Interviewer: The target is a CheY-like chemotaxis protein from Sphaerisporangium: MIVDDNDHFLTVAGRVLDRGEVRVVGVSRGPDAMERFLELDPDVALVDVELGDGDGFELAERLCRAVRHRAPCVILISARDGRDVADLVEESSAVAFVAKADLSVETILAVVRATGCHSAV

The starting nanobody, numbered sequentially along its chain, is: QVQLQESGGGLVQAGGSLRLSCTASGRTSNYPVMGWFRQAPGKDREFVAAINSDGDIIDNAGSVKGRFTISRDNAKNTVYLQMNSLKPEDTAVYYCAATKIVFGTNPEEYSYWGQGTQVTVSS

Co-folded model of the target and the binder:
Amino acid sequence: MIVDDNDHFLTVAGRVLDRGEVRVVGVSRGPDAMERFLELDPDVALVDVELGDGDGFELAERLCRAVRHRAPCVILISARDGRDVADLVEESSAVAFVAKADLSVETILAVVRATGCHSAV
Amino acid sequence: QVQLQESGGGLVQAGGSLRLSCTASGRTSNYPVMGWFRQAPGKDREFVAAINSDGDIIDNAGSVKGRFTISRDNAKNTVYLQMNSLKPEDTAVYYCAATKIVFGTNPEEYSYWGQGTQVTVSS
Repeated sequence: MIVDDNDHFLTVAGRVLDRGEVRVVGVSRGPDAMERFLELDPDVALVDVELGDGDGFELAERLCRAVRHRAPCVILISARDGRDVADLVEESSAVAFVAKADLSVETILAVVRATGCHSAV
Repeated sequence: QVQLQESGGGLVQAGGSLRLSCTASGRTSNYPVMGWFRQAPGKDREFVAAINSDGDIIDNAGSVKGRFTISRDNAKNTVYLQMNSLKPEDTAVYYCAATKIVFGTNPEEYSYWGQGTQVTVSS
């Protein structure tokens, strides 16, 4: 699942990331992200740190708390430099941060394998 | 908390080789990225190399020019830096580091740091 308030990004990322071992089961502009997450039960959620009127870090915490039977796989994404958000990323319950320019199927799979998220707790 | 423990530093002649090791320990999930930085006296920390758990590598080709190789043993939670064809300008304290930021090359992006190990390359 991909959460971003940018419709163009949602369209492009939804197409590019929907290949190989990864399926994009849904997208959200942000306001309906929790409802969509609970409905779709995705293995991974990509959450933009800037969601227009919303806070992507706050949403990521809510999504992580909603997962009860396994380690949550929430990955923060941004067009911003990781240096600008490093402290907030470390404090978050998200397992990783990926700059949008580095986002790919391979990067997502590498994060899941490296962190052991999605595994039963 | 992740704890990083470095080993393998020392004194070596120019043209020689060293292998640094960094072992991660702790009860938390593995970090997606581990890497090496170095700091020569009077200089800022310089990115050397990083590797994720799938073996994808980023290195500082400008300063190490293919002389250094990073590798990872996931079973041991250990990252290695093989340093070949060492030069006096490679003399520095070498730091192991870990981060959640994928492909991070700046020190500000790394959350955990080892204590550093001294590498001294004599003429």

Designer: All structures and binding effects here are computed predictions, and experiments might show something different.

Interviewer: The first candidate is S53R+D54Q+S111Y+Y112D. In the binder's CDR2 loop, Ser53 hydrogen-bonds to the backbone of target Ala114, while Asp54 touches target Ala110 and salt-bridges Arg113. In CDR3, Ser111 and Tyr112 hydrogen-bond to target Glu90. Is predicted binding up, down, or flat?

Designer: Down, so the start remains the running best. The candidate cannot be placed reliably on the target. Disrupting polar contacts in both loops may be responsible, but no substitution can be singled out.

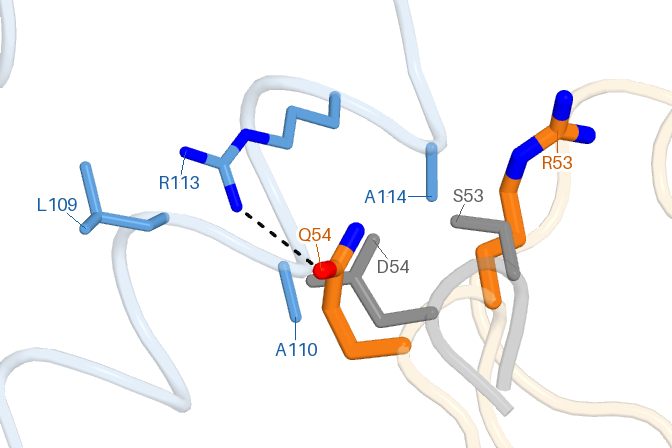
Binder D54Q and S53R near target Ala110, Arg113 and Ala114, with old side chains gray, new ones orange and target residues blue. In every panel, a dashed line is a polar contact in that particular model; only those that persist from model to model count as bonds in the text.

Interviewer: Binder Val102, in CDR3, pairs backbone to backbone with target Phe97 and rests against Val98. Is binding gained or reduced with V102I?

Designer: Gained, by prediction, and this becomes the running best. Ile102 keeps those strand contacts and also reaches target Val111 on a helix. Isoleucine retains the branching that suits strand pairing, and its extra carbon probably fills hydrophobic space.

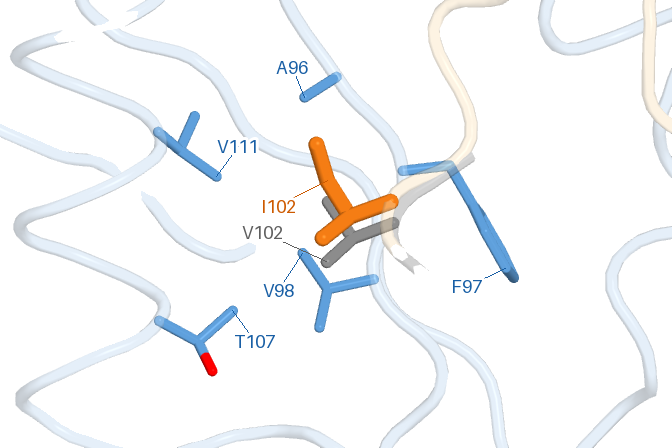
Binder V102I beside target Phe97, Val98 and Val111.

Interviewer: Next is P32M+F103H+N106E+E108W. Binder Pro32, in CDR1, touches target Thr115. In CDR3, Phe103 meets target Asp102, Asn106 meets target Arg83, and Glu108 grazes target Arg83 and Ala86. Does modelled binding get worse or better?

Designer: Much worse, most likely. No dependable binding arrangement emerges, so contacts cannot explain the drop. Replacing a rigid proline and a hydrophobic ring might unsettle the loops.

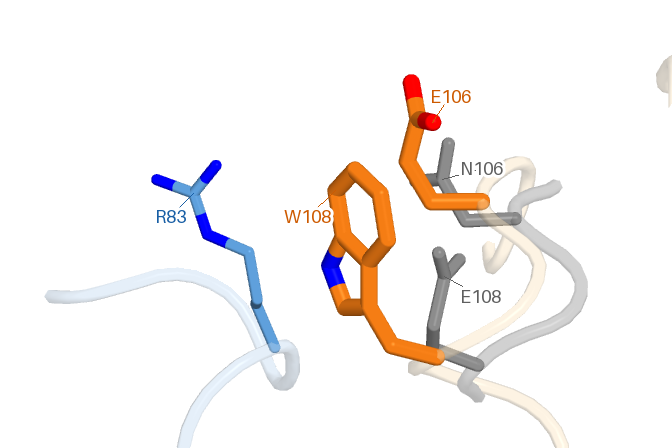
Binder E108W and N106E near target Arg83.

Interviewer: Binder Asn52, in CDR2, only brushes target Ala110, and binder Asn106 lies against target Arg83. I only have budget for candidates that improve binding. Does N52L+N106D qualify?

Designer: It qualifies; predicted binding goes up, and both substitutions carry forward. Leu52 settles against target Ala114, Asp106 adds a salt bridge to target Arg83, and unchanged binder Asp56 gains one to target Arg113. Hydrophobic contact and charge pairing plausibly both help, though their shares are unknown.

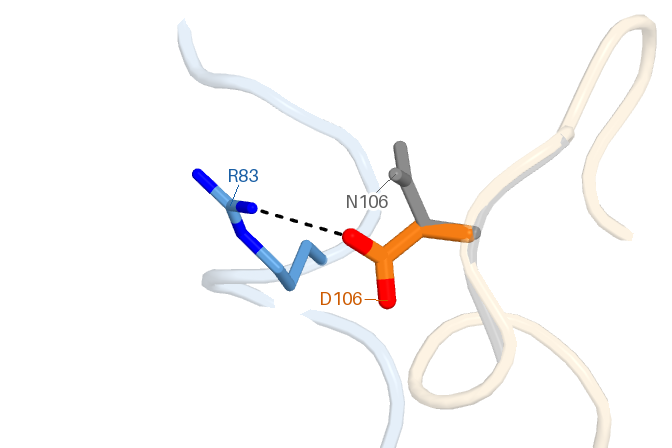
Binder N106D beside target Arg83.

Interviewer: Binder Pro32 touches target Thr115, while binder Asp54 contacts target Ala114 and salt-bridges Arg113. Is the computed effect of P32F+D54T on affinity positive, negative, or null?

Designer: Strongly negative. Phe32 contacts target Glu90 instead, and Thr54 keeps its neighbours without the salt bridge. Binder Asp56 also loses its bridge to target Arg113, and binder Ser111 its hydrogen bond to target Glu90. Such scattered losses suggest the loops shift, perhaps to accommodate the ring.

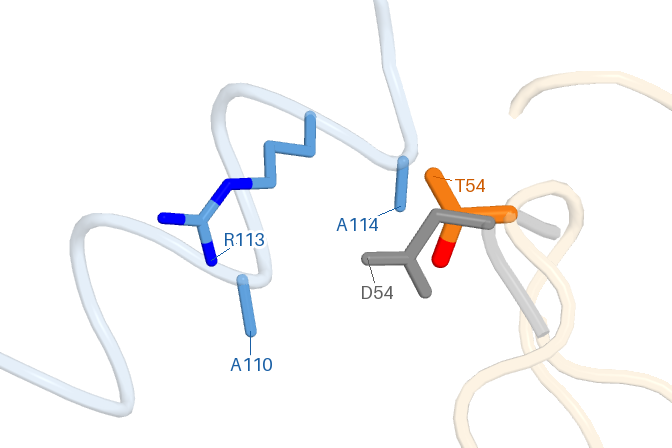
Binder D54T near target Ala110, Arg113 and Ala114.

Interviewer: Binder Ile101, in CDR3, nestles against target Gly82, Ala86 and Phe97. True or false: I101V is predicted to bind less tightly than the running best.

Designer: False; predicted binding is roughly equal, and Ile101 stays. Valine retains only the contact with target Phe97, suggesting that the reach to the helix adds little.

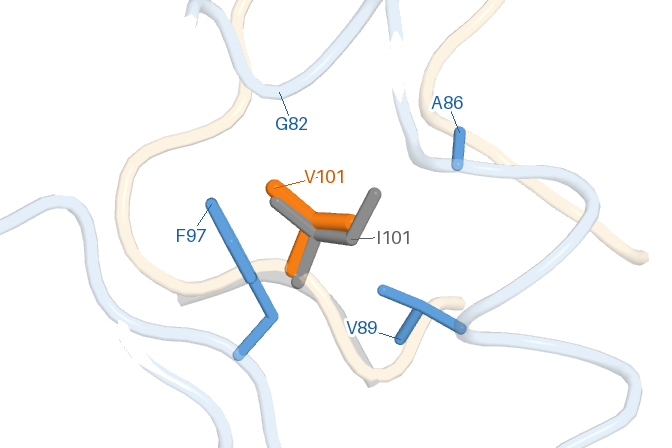
Binder I101V among target Gly82, Ala86, Val89 and Phe97.

Interviewer: I101W+S111Y changes that same isoleucine along with binder Ser111, which hydrogen-bonds to target Glu90. Up, down, or flat for expected binding?

Designer: Far down. Trp101 keeps isoleucine's contacts and adds target Val89. Tyr111 touches target Ala86 and Glu90, with its hydrogen bond now going to the Ala86 backbone. Meanwhile, binder Glu109 comes away from target Gly82 and Arg83. The large rings may make their contacts by displacing part of CDR3.

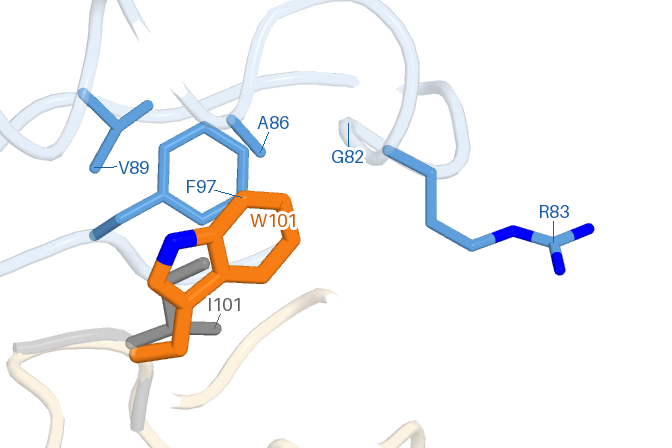
Binder I101W among target Gly82, Arg83, Ala86, Val89 and Phe97.

Interviewer: Binder Pro32 meets target Thr115, binder Leu52 and Ser53 engage target Ala114, and binder Asp106 pairs with target Arg83. Is binding gained or reduced with P32Y+L52Y+S53D+D106Q?

Designer: Greatly reduced in the prediction, with no trustworthy complex to inspect. Glutamine cannot form the salt bridge, and the tyrosines may crowd the target helix, but the cause remains uncertain.

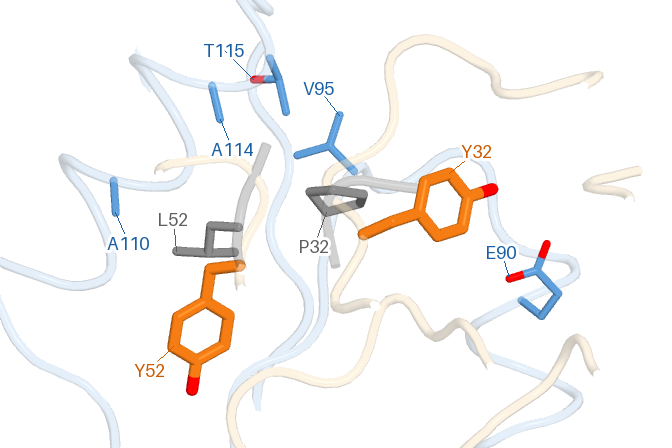
Binder P32Y and L52Y near target Glu90, Ala110, Ala114 and Thr115.

Interviewer: Binder Leu52 rests on target Ala114, and binder Phe103 on target Asp102 and Thr107. Does predicted binding get worse or better with L52D+F103Y?

Designer: Most likely much worse. Asp52 merely skims target Ala110, and Tyr103 keeps only target Asp102. Binder Asp54 loses contact with target Ala114, and binder Asp56 its bridge to target Arg113. A charge facing alanines, beside other CDR2 aspartates, probably fits poorly, though the tyrosine may contribute.

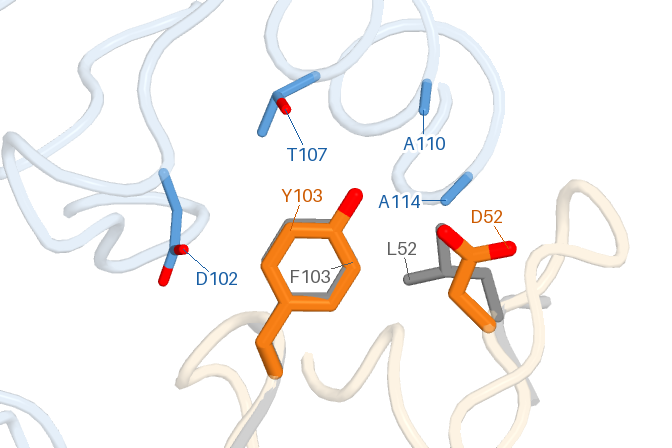
Binder F103Y and L52D near target Asp102, Thr107, Ala110 and Ala114.

Interviewer: Binder Asp56 salt-bridges target Arg113. Lys100, in CDR3, touches target Val89, hydrogen-bonds to the backbones of target Ser92 and Ala94, and pairs its own backbone with target Phe97. On my improvements-only budget, does D56Y+K100Y qualify?

Designer: It doesn't; computed binding falls sharply, and the binder's placement becomes uncertain. Tyrosine reproduces neither aspartate's charge nor lysine's slender reach toward backbone oxygens, so either loss could matter.

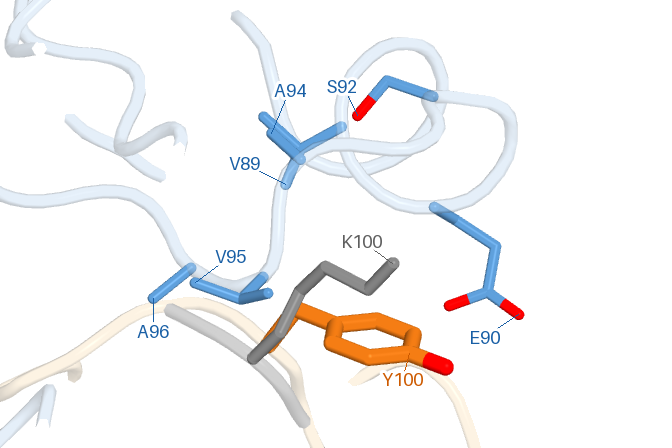
Binder K100Y near target Val89, Ser92 and Ala94.

Interviewer: Binder Met34, in CDR1, has no lasting target contact, and binder Glu108 grazes target Arg83 and Ala86. Is the predicted effect of M34T+E108R on affinity positive, negative, or null?

Designer: Positive, making this the running best. Thr34 also stays off the target, while Arg108 lies against target Arg83 despite their like charges. Those contacts don't readily explain the gain. Binder Lys100 picks up target Val95 and Ala96, so the benefit may be indirect.

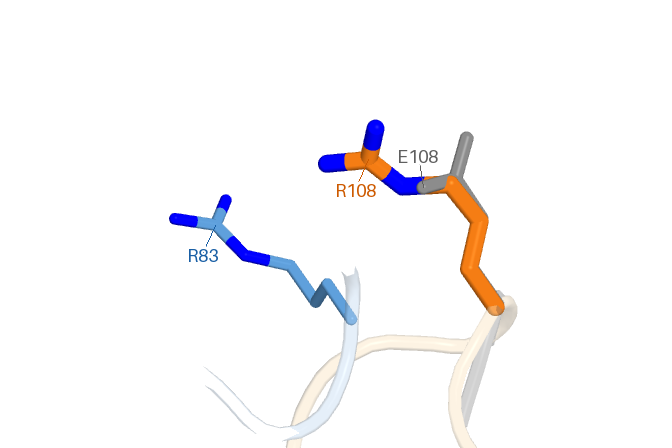
Binder E108R beside target Arg83.

Interviewer: Binder Ser53 hydrogen-bonds to the backbone of target Ala114. True or false: S53T is expected to bind less tightly than the running best.

Designer: False; modelled binding is about equal, and Ser53 stays. Threonine leans on target Ala114 without the hydrogen bond, perhaps trading one modest interaction for another.

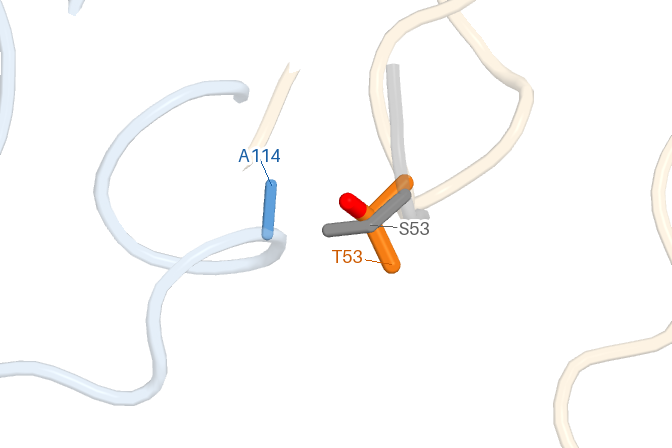
Binder S53T beside target Ala114.

Interviewer: Consider F103I+D106Y+R108W+E109A. Binder Phe103 touches target Asp102. Binder Asp106, Arg108 and Glu109 all contact target Arg83, the aspartate through a salt bridge, and the glutamate also sits by target Asp81 and Gly82. Is predicted binding up, down, or flat?

Designer: Steeply down. Ile103 still meets target Asp102 and Trp108 covers target Asp81, Gly82 and Arg83, but Tyr106 and Ala109 disengage. Binder Tyr112 gains a hydrogen bond to target Glu90, while binder Leu52, Lys100 and Ile101 each lose some packing. Removing the acidic groups around target Arg83 is one plausible cause.

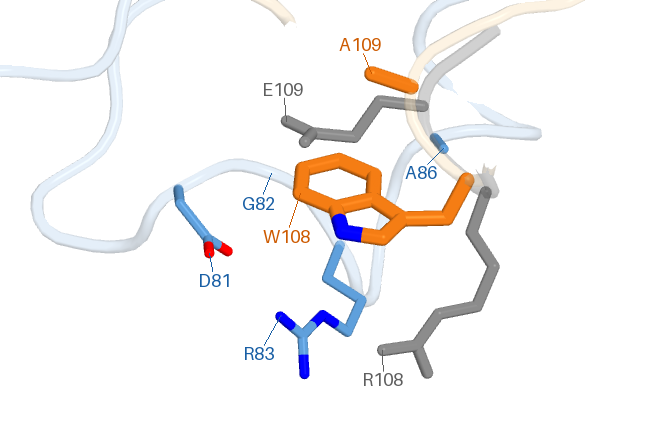
Binder R108W and E109A near target Asp81, Gly82 and Arg83.

Interviewer: Binder Asp54 contacts target Ala114 and salt-bridges Arg113. Asn30 in CDR1, Ile58 in CDR2 and Thr105 in CDR3 make no persistent target contact. Is binding gained or reduced with N30L+D54S+I58L+T105R?

Designer: Gained, the prediction says, and all four carry forward. Ser54 still touches target Arg113 and Ala114 without the salt bridge, and the other three remain unengaged. Binder Tyr112 gains a hydrogen bond to target Glu90, while binder Lys100 loses packing against target Val89, Val95 and Ala96. The contacts leave the gain largely unexplained, but the bridge from position 54 appears dispensable here.

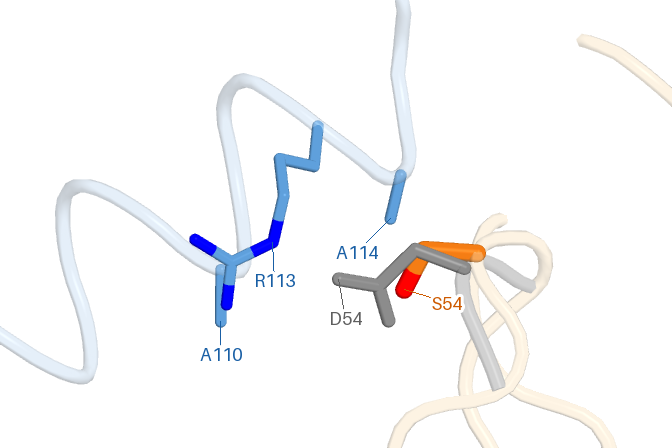
Binder D54S near target Ala110, Arg113 and Ala114.

Interviewer: Binder Ser111 touches target Glu90 and hydrogen-bonds to it. Does modelled binding get worse or better with S111N?

Designer: Most likely neither, so Ser111 stays. Asparagine keeps the contact but loses the hydrogen bond. New packing of binder Lys100 against target Val89, and binder Tyr112 against target Glu90, may compensate.

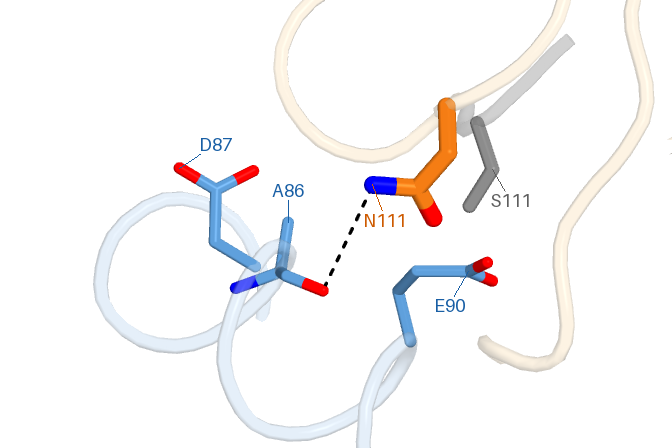
Binder S111N near target Ala86, Asp87 and Glu90.

Interviewer: Which design is best overall?

Designer: It carries N30L+M34T+N52L+D54S+I58L+V102I+T105R+N106D+E108R. Its interface is confidently modelled, and it is predicted to bind far better than the start: QVQLQESGGGLVQAGGSLRLSCTASGRTSLYPVTGWFRQAPGKDREFVAAILSSGDILDNAGSVKGRFTISRDNAKNTVYLQMNSLKPEDTAVYYCAATKIIFGRDPREYSYWGQGTQVTVSS

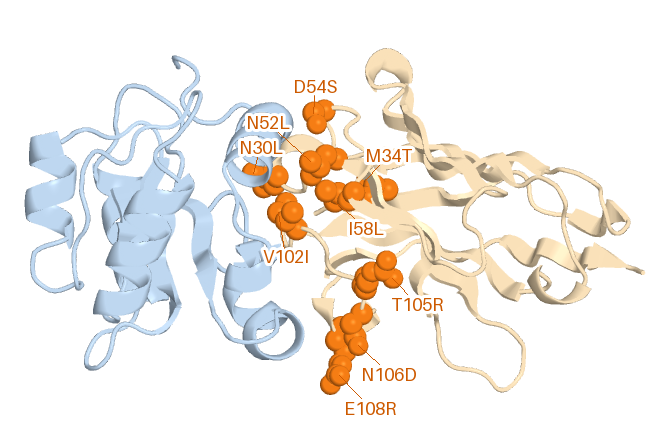
The final complex, with the target pale blue, the binder pale orange and side chains that differ from the start as orange spheres.

Interviewer: What does this target want from a binder?

Designer: The predictions favor a CDR3 that pairs with the backbone of target Phe97 through binder positions 100 and 102. Lysine at 100 reaches the backbone of target Ser92 and Ala94. Isoleucine at 102, the only gain traced to a single substitution, meets target Ala96, Val98 and Val111. Isoleucine or valine suits binder position 101.

Around that core, they favor binder Leu52 against target Ala110 and Ala114, and binder Asp56 and Asp106 opposite target Arg113 and Arg83, respectively. Binder Tyr31, Ser111 and Tyr112 offer hydroxyls to target Glu90. Small polar side chains suit binder positions 53, 54 and 111.

They disfavor replacing binder Pro32, Asp56, Lys100 or Phe103, placing aspartate at 52, stripping the acidic groups near target Arg83, or adding large rings at binder positions 52, 101, 108 and 111. Each of those cautions comes from combined substitutions, so individual blame remains uncertain.